Amino acid substitutions in a minibinder against the KH domain of ribosomal protein uS3

Target, the type-2 KH domain of small ribosomal subunit protein uS3 from Wigglesworthia glossinidia brevipalpis: VREFLKKSLSKAYVSKLIIERPAKSIRINIYTARPGIVIGRKGEDVDKLRKEISNITGVPAQISITEIK

Starting binder, 92 residues: SEEEEIKEVVKELIEVFKKAEEENGDYTGVVDKIKKFLKREGRVDKELLLKLAREVKKETKDPELLAIVLIILSAIAGNGEIFNRLVNILRQ

The predicted pose of the binder on its target:
Amino acid sequence: VREFLKKSLSKAYVSKLIIERPAKSIRINIYTARPGIVIGRKGEDVDKLRKEISNITGVPAQISITEIK
Amino acid sequence: SEEEEIKEVVKELIEVFKKAEEENGDYTGVVDKIKKFLKREGRVDKELLLKLAREVKKETKDPELLAIVLIILSAIAGNGEIFNRLVNILRQ
């Protein structure tokens, strides 16, 4: 259990996070070594995230995911 | 105490967030603060993530910071149930 949690921490983390605010919207650039964890199966997780971010911020949201080494 | 540590890290997150907001929109410092806190605590479990989210919501109304915290904690959790819990805390 302890080693499993350490492995998840090292693999699942966002490495860089850039946010832009083009006119009346928000663009979120997520840099991660594990894009599959952020995207989820068939993109379901990232689409849920996008919707909830739009809900929280009150503007349309876009999410870009960049894989890093 | 854990509660005091959570309050302290949230104050730090807000400060780092405001600096990034003023400078360049690079919120990697917020990510790093959360990672450092979790490593210091020596655990990443559902309740710790939820406690952190609750304290952030208590201390700020800034929707961009709330969204950032949702992004970071949901990526760490990797779990749809925890994601839904985080959304409920950070919404509004």

The target's site was largely hydrophobic. Its strands supplied Leu17, Ile19, Ile28 and Ile30, and a neighbouring helix supplied Leu49, Ile53 and Ile56, with Lys48, Glu52 and the loop residues Tyr13, Val14 and Arg21 nearby. The binder laid its fourth helix over this surface and paired a loop, backbone to backbone, with the target's Leu17 and Ile19.

Nothing was measured: all structures and effects on binding were computed. Each mutant was compared with the parent sequence, the best design up to that point, and was discarded unless stated otherwise. Substitutions always refer to the binder.

1. Changing phenylalanine 83 to glutamine, in helix 5, was predicted to weaken binding. The ring had rested against the target's Lys48, Leu49 and Glu52, whereas glutamine hydrogen-bonded to the backbone of Asp45. That bond was apparently a poor trade for broad nonpolar contact.

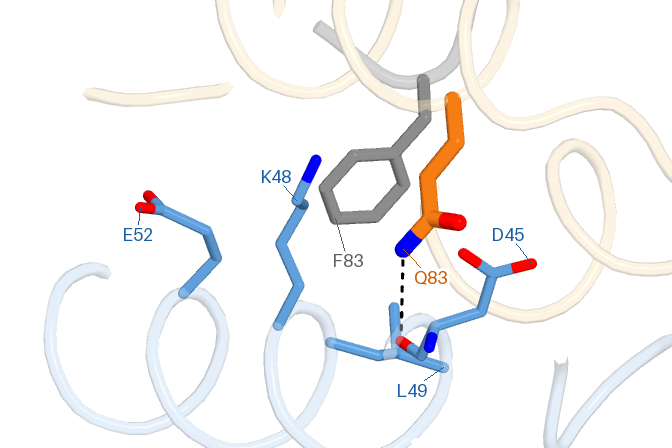
Phenylalanine 83 to glutamine near Asp45, Lys48, Leu49 and Glu52, with the old side chain gray, the new one orange and target residues blue. Here and below, any dashes link polar atoms that lie close in one sampled model; the text counts only contacts that most of the models share.

2. With tyrosine 27 to lysine, threonine 28 to aspartate and leucine 70 to lysine, predicted affinity fell sharply. No reliable complex emerged. Tyr27 and Thr28 had held the target's strand around Leu17, and Leu70 had covered its Leu49. Burying charges there was probably costly, though no single substitution could be blamed.

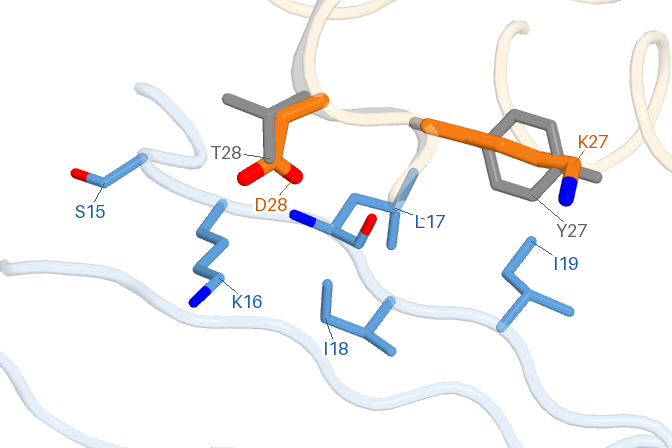
Tyrosine 27 to lysine and threonine 28 to aspartate, overlaid on the parent's pose beside target residues Ser15 to Ile19.

3. Glycine 80 to glutamate, in helix 5, left predicted binding essentially unchanged. Glycine had made no lasting contact, and glutamate formed a salt bridge with the target's Lys48. Exposed ion pairs often add little, because water already solvates both charges well.

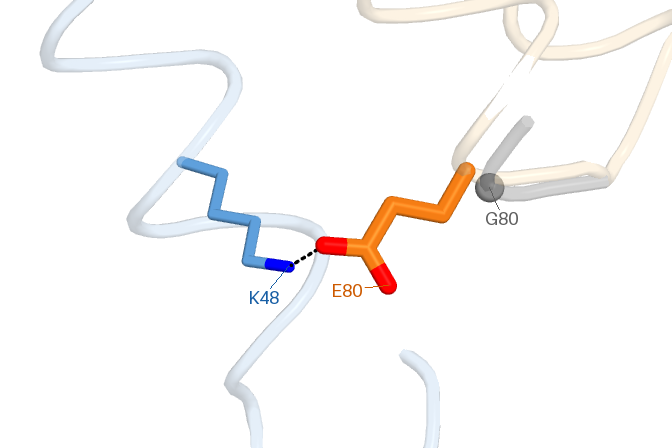
Glycine 80 to glutamate beside the target's Lys48.

4. Aspartate 26 to tryptophan, leucine 66 to isoleucine and leucine 70 to isoleucine were together predicted to be very harmful. The mutant could not be placed with confidence. The original residues had met the target's Ile18, Ile56 (marginally) and Leu49, respectively. Either bulk in the loop or beta-branching in helix 4 might have spoiled the fit.

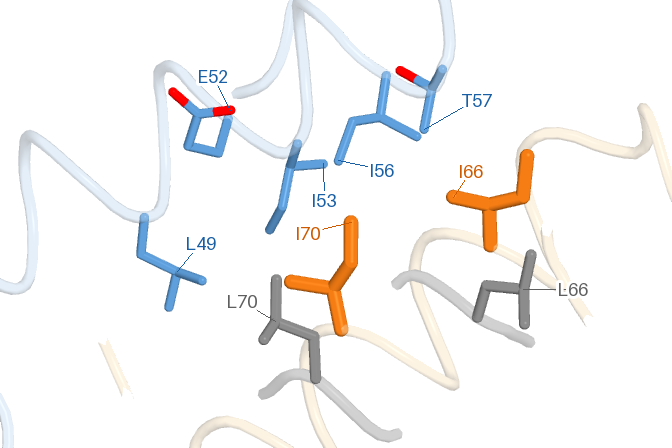
Leucines 66 and 70 to isoleucine, facing the target's Leu49, Glu52, Ile53, Ile56 and Thr57.

5. Glycine 25 to threonine, lysine 39 to isoleucine and alanine 75 to serine improved predicted binding. Thr25 kept glycine's backbone pairing with the target's Ile19 and added a hydrogen bond to that residue's backbone. Ile39 leaned on the target's Tyr13, where lysine had found no steady partner, while position 75 still only grazed the surface. The binder's Lys35 also reached the target's Ser10 backbone. These additions plausibly helped, although their shares could not be separated. This mutant became the parent sequence.

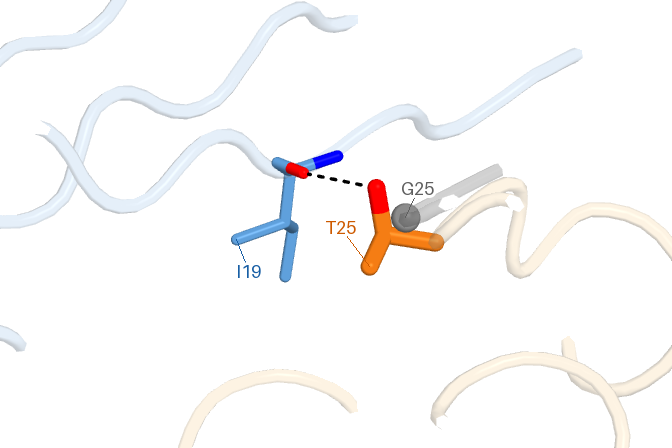
Glycine 25 to threonine beside the target's Ile19.

6. Threonine 25 to isoleucine, threonine 28 to glutamine and glutamate 64 to aspartate were predicted to diminish binding greatly. The pose became uncertain. The threonines had bonded to the target's backbone at Ile19 and Leu17, and Glu64 had paired with its Arg21. Lost hydroxyls and a shorter acid were all possible causes.

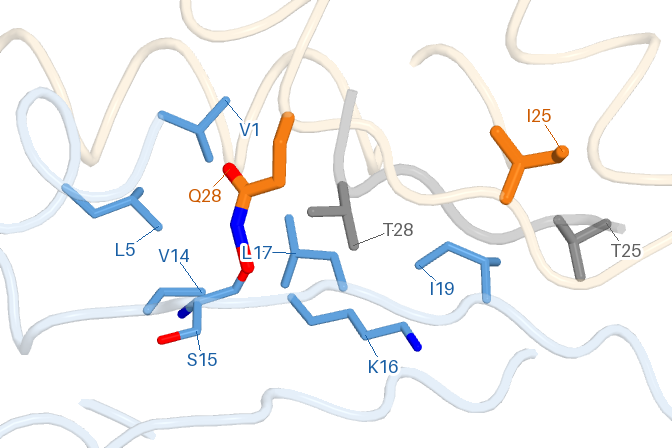
Threonine 25 to isoleucine and threonine 28 to glutamine, near the target's Val14, Lys16, Leu17 and Ile19.

7. Isoleucine 6 to valine, glutamate 41 to alanine and glutamate 64 to leucine sharply reduced predicted binding. Position 6 stayed clear of the target. Ala41 gave up a salt bridge to the target's Arg2, and Leu64 still touched Ile19 but lost the bridge to Arg21. The binder's Glu21 paired with that arginine instead, and Thr25 let go of Ile19. The lost polar anchors may jointly have explained the decline.

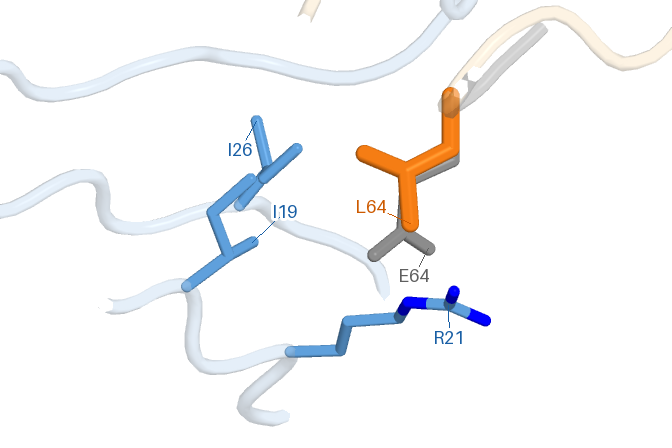
Glutamate 64 to leucine near the target's Ile19, Arg21 and Ile26.

8. Isoleucine 34 to valine, in helix 2, was predicted to be very harmful. Neither residue steadily touched the target, yet Thr25 lost a hydrogen bond to the target's Ile19, Lys35 lost its bond to Ser10, and Glu64 slipped off Ile19. The smaller side chain may have loosened the binder's own packing.

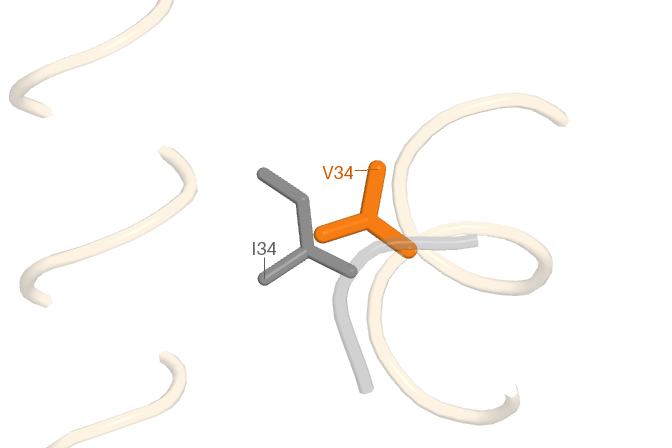
Isoleucine 34 to valine, with no target residue close enough to draw.

9. With phenylalanine 83 to methionine, predicted affinity fell. Methionine retained contact with the target's Lys48 and Leu49 but missed Glu52. Taken with mutant 1, this suggested that a broad ring covered the helix better than a flexible chain, whether polar or not.

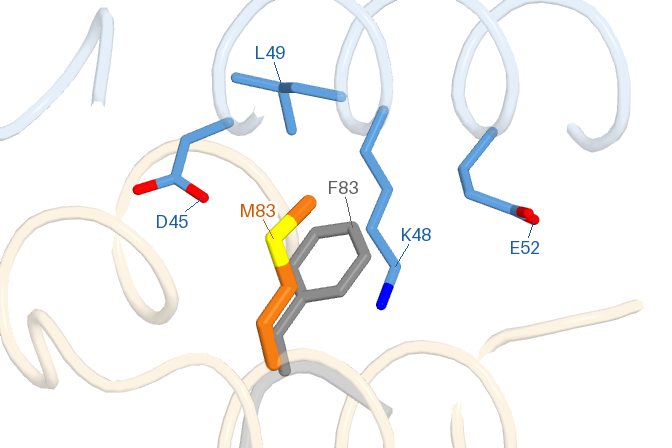
Phenylalanine 83 to methionine near the target's Asp45, Lys48, Leu49 and Glu52.

10. Isoleucine 68 to leucine, in helix 4, was predicted to weaken binding severely. Isoleucine had spanned the target's Leu17 and Ile19, but leucine reached only Leu17. Hydrogen bonds from Thr28 and Lys35 to the target's Leu17 and Ser10 also disappeared. As the two residues are isomers, shape was the likely cause.

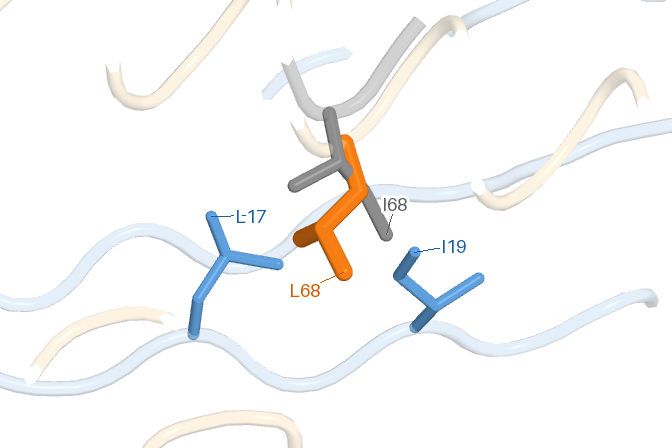
Isoleucine 68 to leucine against the target's Leu17 and Ile19.

11. Lysine 35 to arginine, alanine 67 to isoleucine and asparagine 84 to glutamine greatly reduced predicted binding. Arg35 lost lysine's bonds to the target's Ser10 and Val14 backbones, and position 84 lost a faint contact with Lys48. Ile67 reached beyond the target's Ile53 to Ile19, Ile56 and Thr57, but Thr25 came away from Ile19. The extra bulk may have wedged the partners apart, though it was not tested alone.

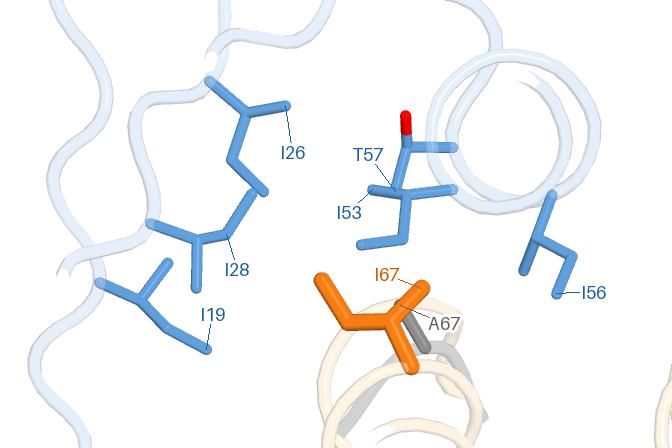
Alanine 67 to isoleucine among the target's Ile19, Ile53, Ile56 and Thr57.

12. Glutamate 21 to lysine, in helix 1, was predicted to boost binding. Neither side chain had a steady target partner, so direct contacts did not explain the gain. Elsewhere, the binder's Lys35 added hydrogen bonds to the backbones of the target's Leu9 and Ala12 and nestled against Leu9, hinting at an indirect effect. This mutant became the parent sequence.

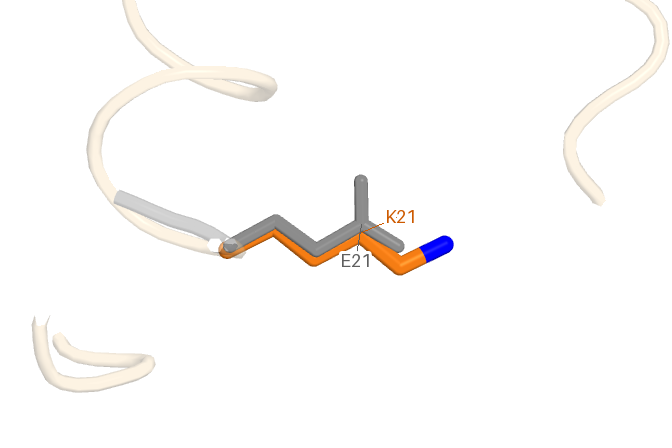
Glutamate 21 to lysine, with no target residue close enough to draw.

13. Tyrosine 27 to methionine, alanine 67 to asparagine and serine 75 to tryptophan made predicted affinity fall steeply. No dependable pose was found. Tyr27 had lain on the target's Ile19, Ala67 on Ile53, and Ser75 lightly against Tyr13, Val14 and Ile37. Removing a ring, burying an amide or crowding a small space could each have contributed.

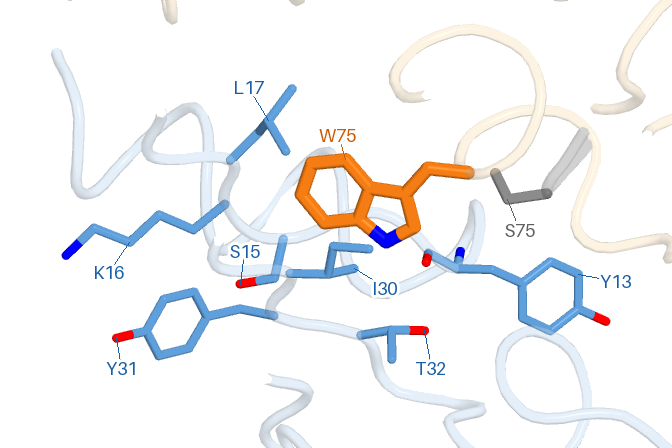
Serine 75 to tryptophan near the target's Tyr13, Leu17, Ile30 and Tyr31.

14. Threonine 28 to glutamine was predicted to be very harmful on its own. The binder no longer settled in a trustworthy position. Threonine had touched the target's Lys16 and bonded to the Leu17 backbone, a geometry that a longer side chain probably could not reproduce. This substitution might have sufficed to explain mutant 6.

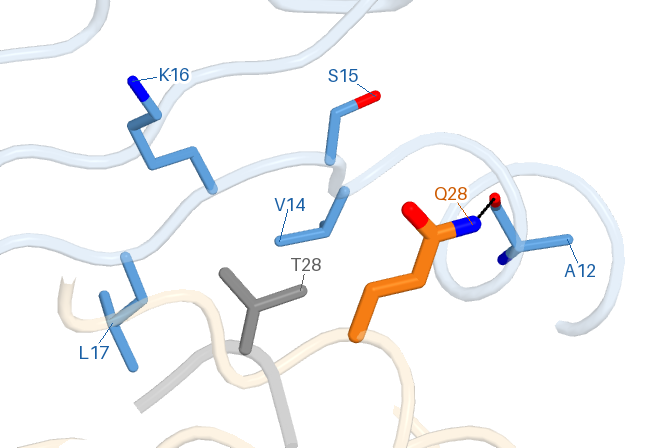
Threonine 28 to glutamine near the target's Val14, Ser15, Lys16 and Leu17.

15. Valine 31 to tyrosine, lysine 35 to arginine and phenylalanine 83 to tyrosine were predicted to weaken binding greatly. Tyr31 left the target's Leu17 and bonded to the backbones of Tyr13 and Val14. Arg35 kept only the Ser10 bond from lysine's network, and Tyr83 bonded to the Lys48 backbone but lost Glu52. The binder shifted, separating Thr25 from the target's Ile19, and the new bonds apparently could not compensate.

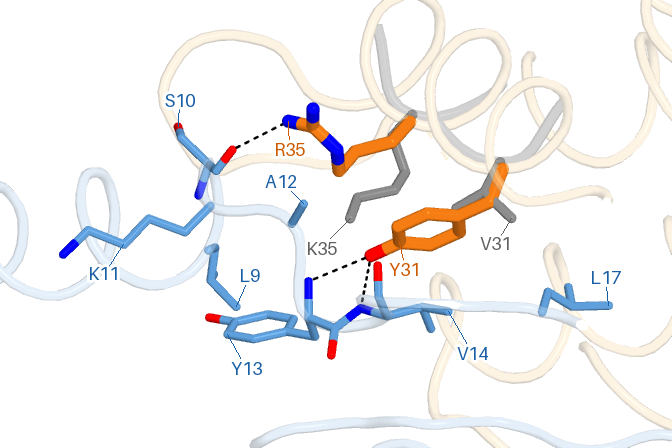
Valine 31 to tyrosine and lysine 35 to arginine, near target residues Leu9 to Val14 and Leu17.

16. Serine 74 to methionine, in helix 4, was predicted to diminish binding sharply. Methionine pressed on the target's Leu49, which serine had only brushed, but Thr25 lost its bonds to Ile19 and Thr28 left Lys16. Added bulk seemed to disturb the strand pairing from a distance.

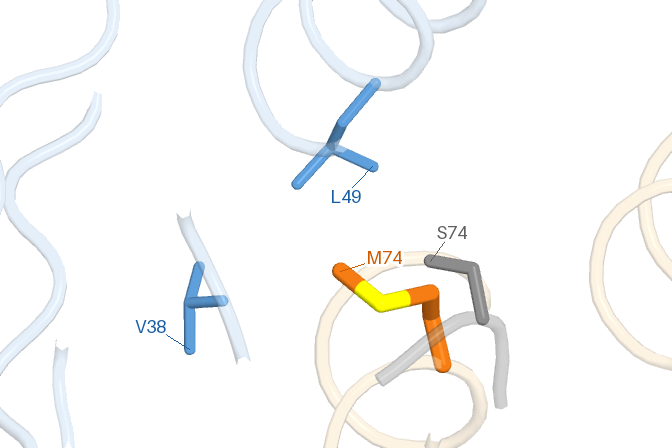
Serine 74 to methionine near the target's Val38 and Leu49.

17. With tyrosine 27 to phenylalanine, predicted affinity fell drastically. No convincing complex remained. Tyrosine had paired with the target's Leu17 through its backbone and rested on Ile19, both of which phenylalanine could in principle do. The missing hydroxyl thus appeared important, although the contacts did not show why.

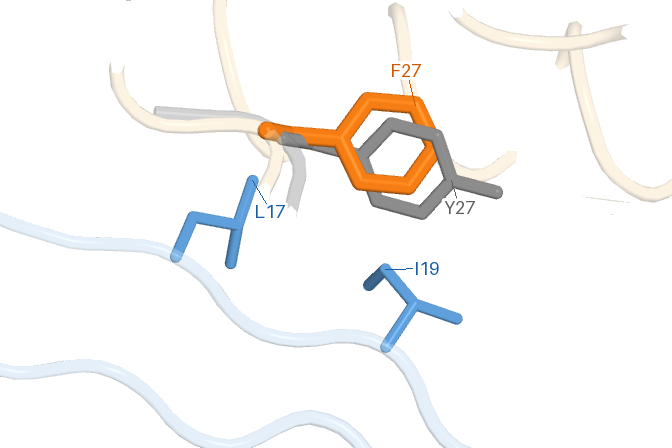
Tyrosine 27 to phenylalanine beside the target's Leu17 and Ile19.

The best design was mutant 12, which carried Lys21, Thr25, Ile39 and Ser75. Its interface was confidently modelled, and its predicted binding was far better than that of the starting binder.

Final sequence: SEEEEIKEVVKELIEVFKKAKEENTDYTGVVDKIKKFLIREGRVDKELLLKLAREVKKETKDPELLAIVLIILSSIAGNGEIFNRLVNILRQ

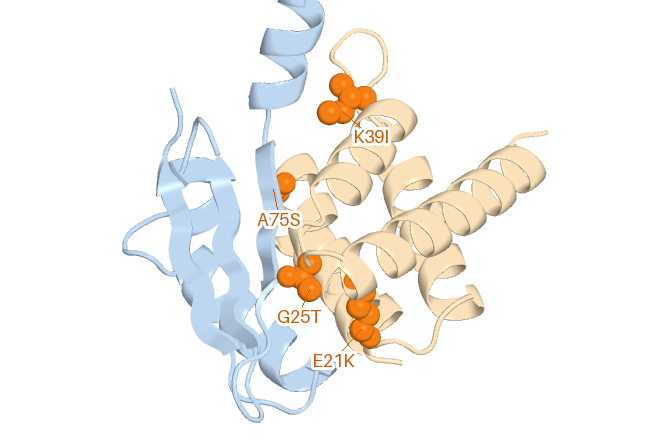
The final complex, with the target pale blue, the binder pale orange and side chains that differ from the start as orange spheres.

Overall, the predictions favored a binder that held the target's strand from Lys16 to Ile19 through Thr25, Tyr27 and Thr28, with tyrosine's hydroxyl and the short polar side chain at 28 preserved. They favored closely fitted nonpolar residues over the hydrophobic face: Val31, Ala67, Ile68, Leu70 and the untested Ile71, which reached the target's Leu17, Ile28, Ile30, Leu49 and Ile53. Phe83 was preferred to flexible chains against the target's helix. At the rim, the best model used Lys35 to bond to the target's backbone between Leu9 and Val14, Ile39 to cover Leu9 and Tyr13, and Glu64 to pair with Arg21. Away from the interface, Lys21 and Ile34 were preferred.

The predictions disfavored bulk at position 74 and even conservative substitutions at 27, 34 and 68. Less certainly, since these were tried only in combination, they argued against charges on the hydrophobic face, arginine at 35 and larger residues at 31, 67 and 75. New contacts brought no predicted benefit when they came at the expense of the strand pairing.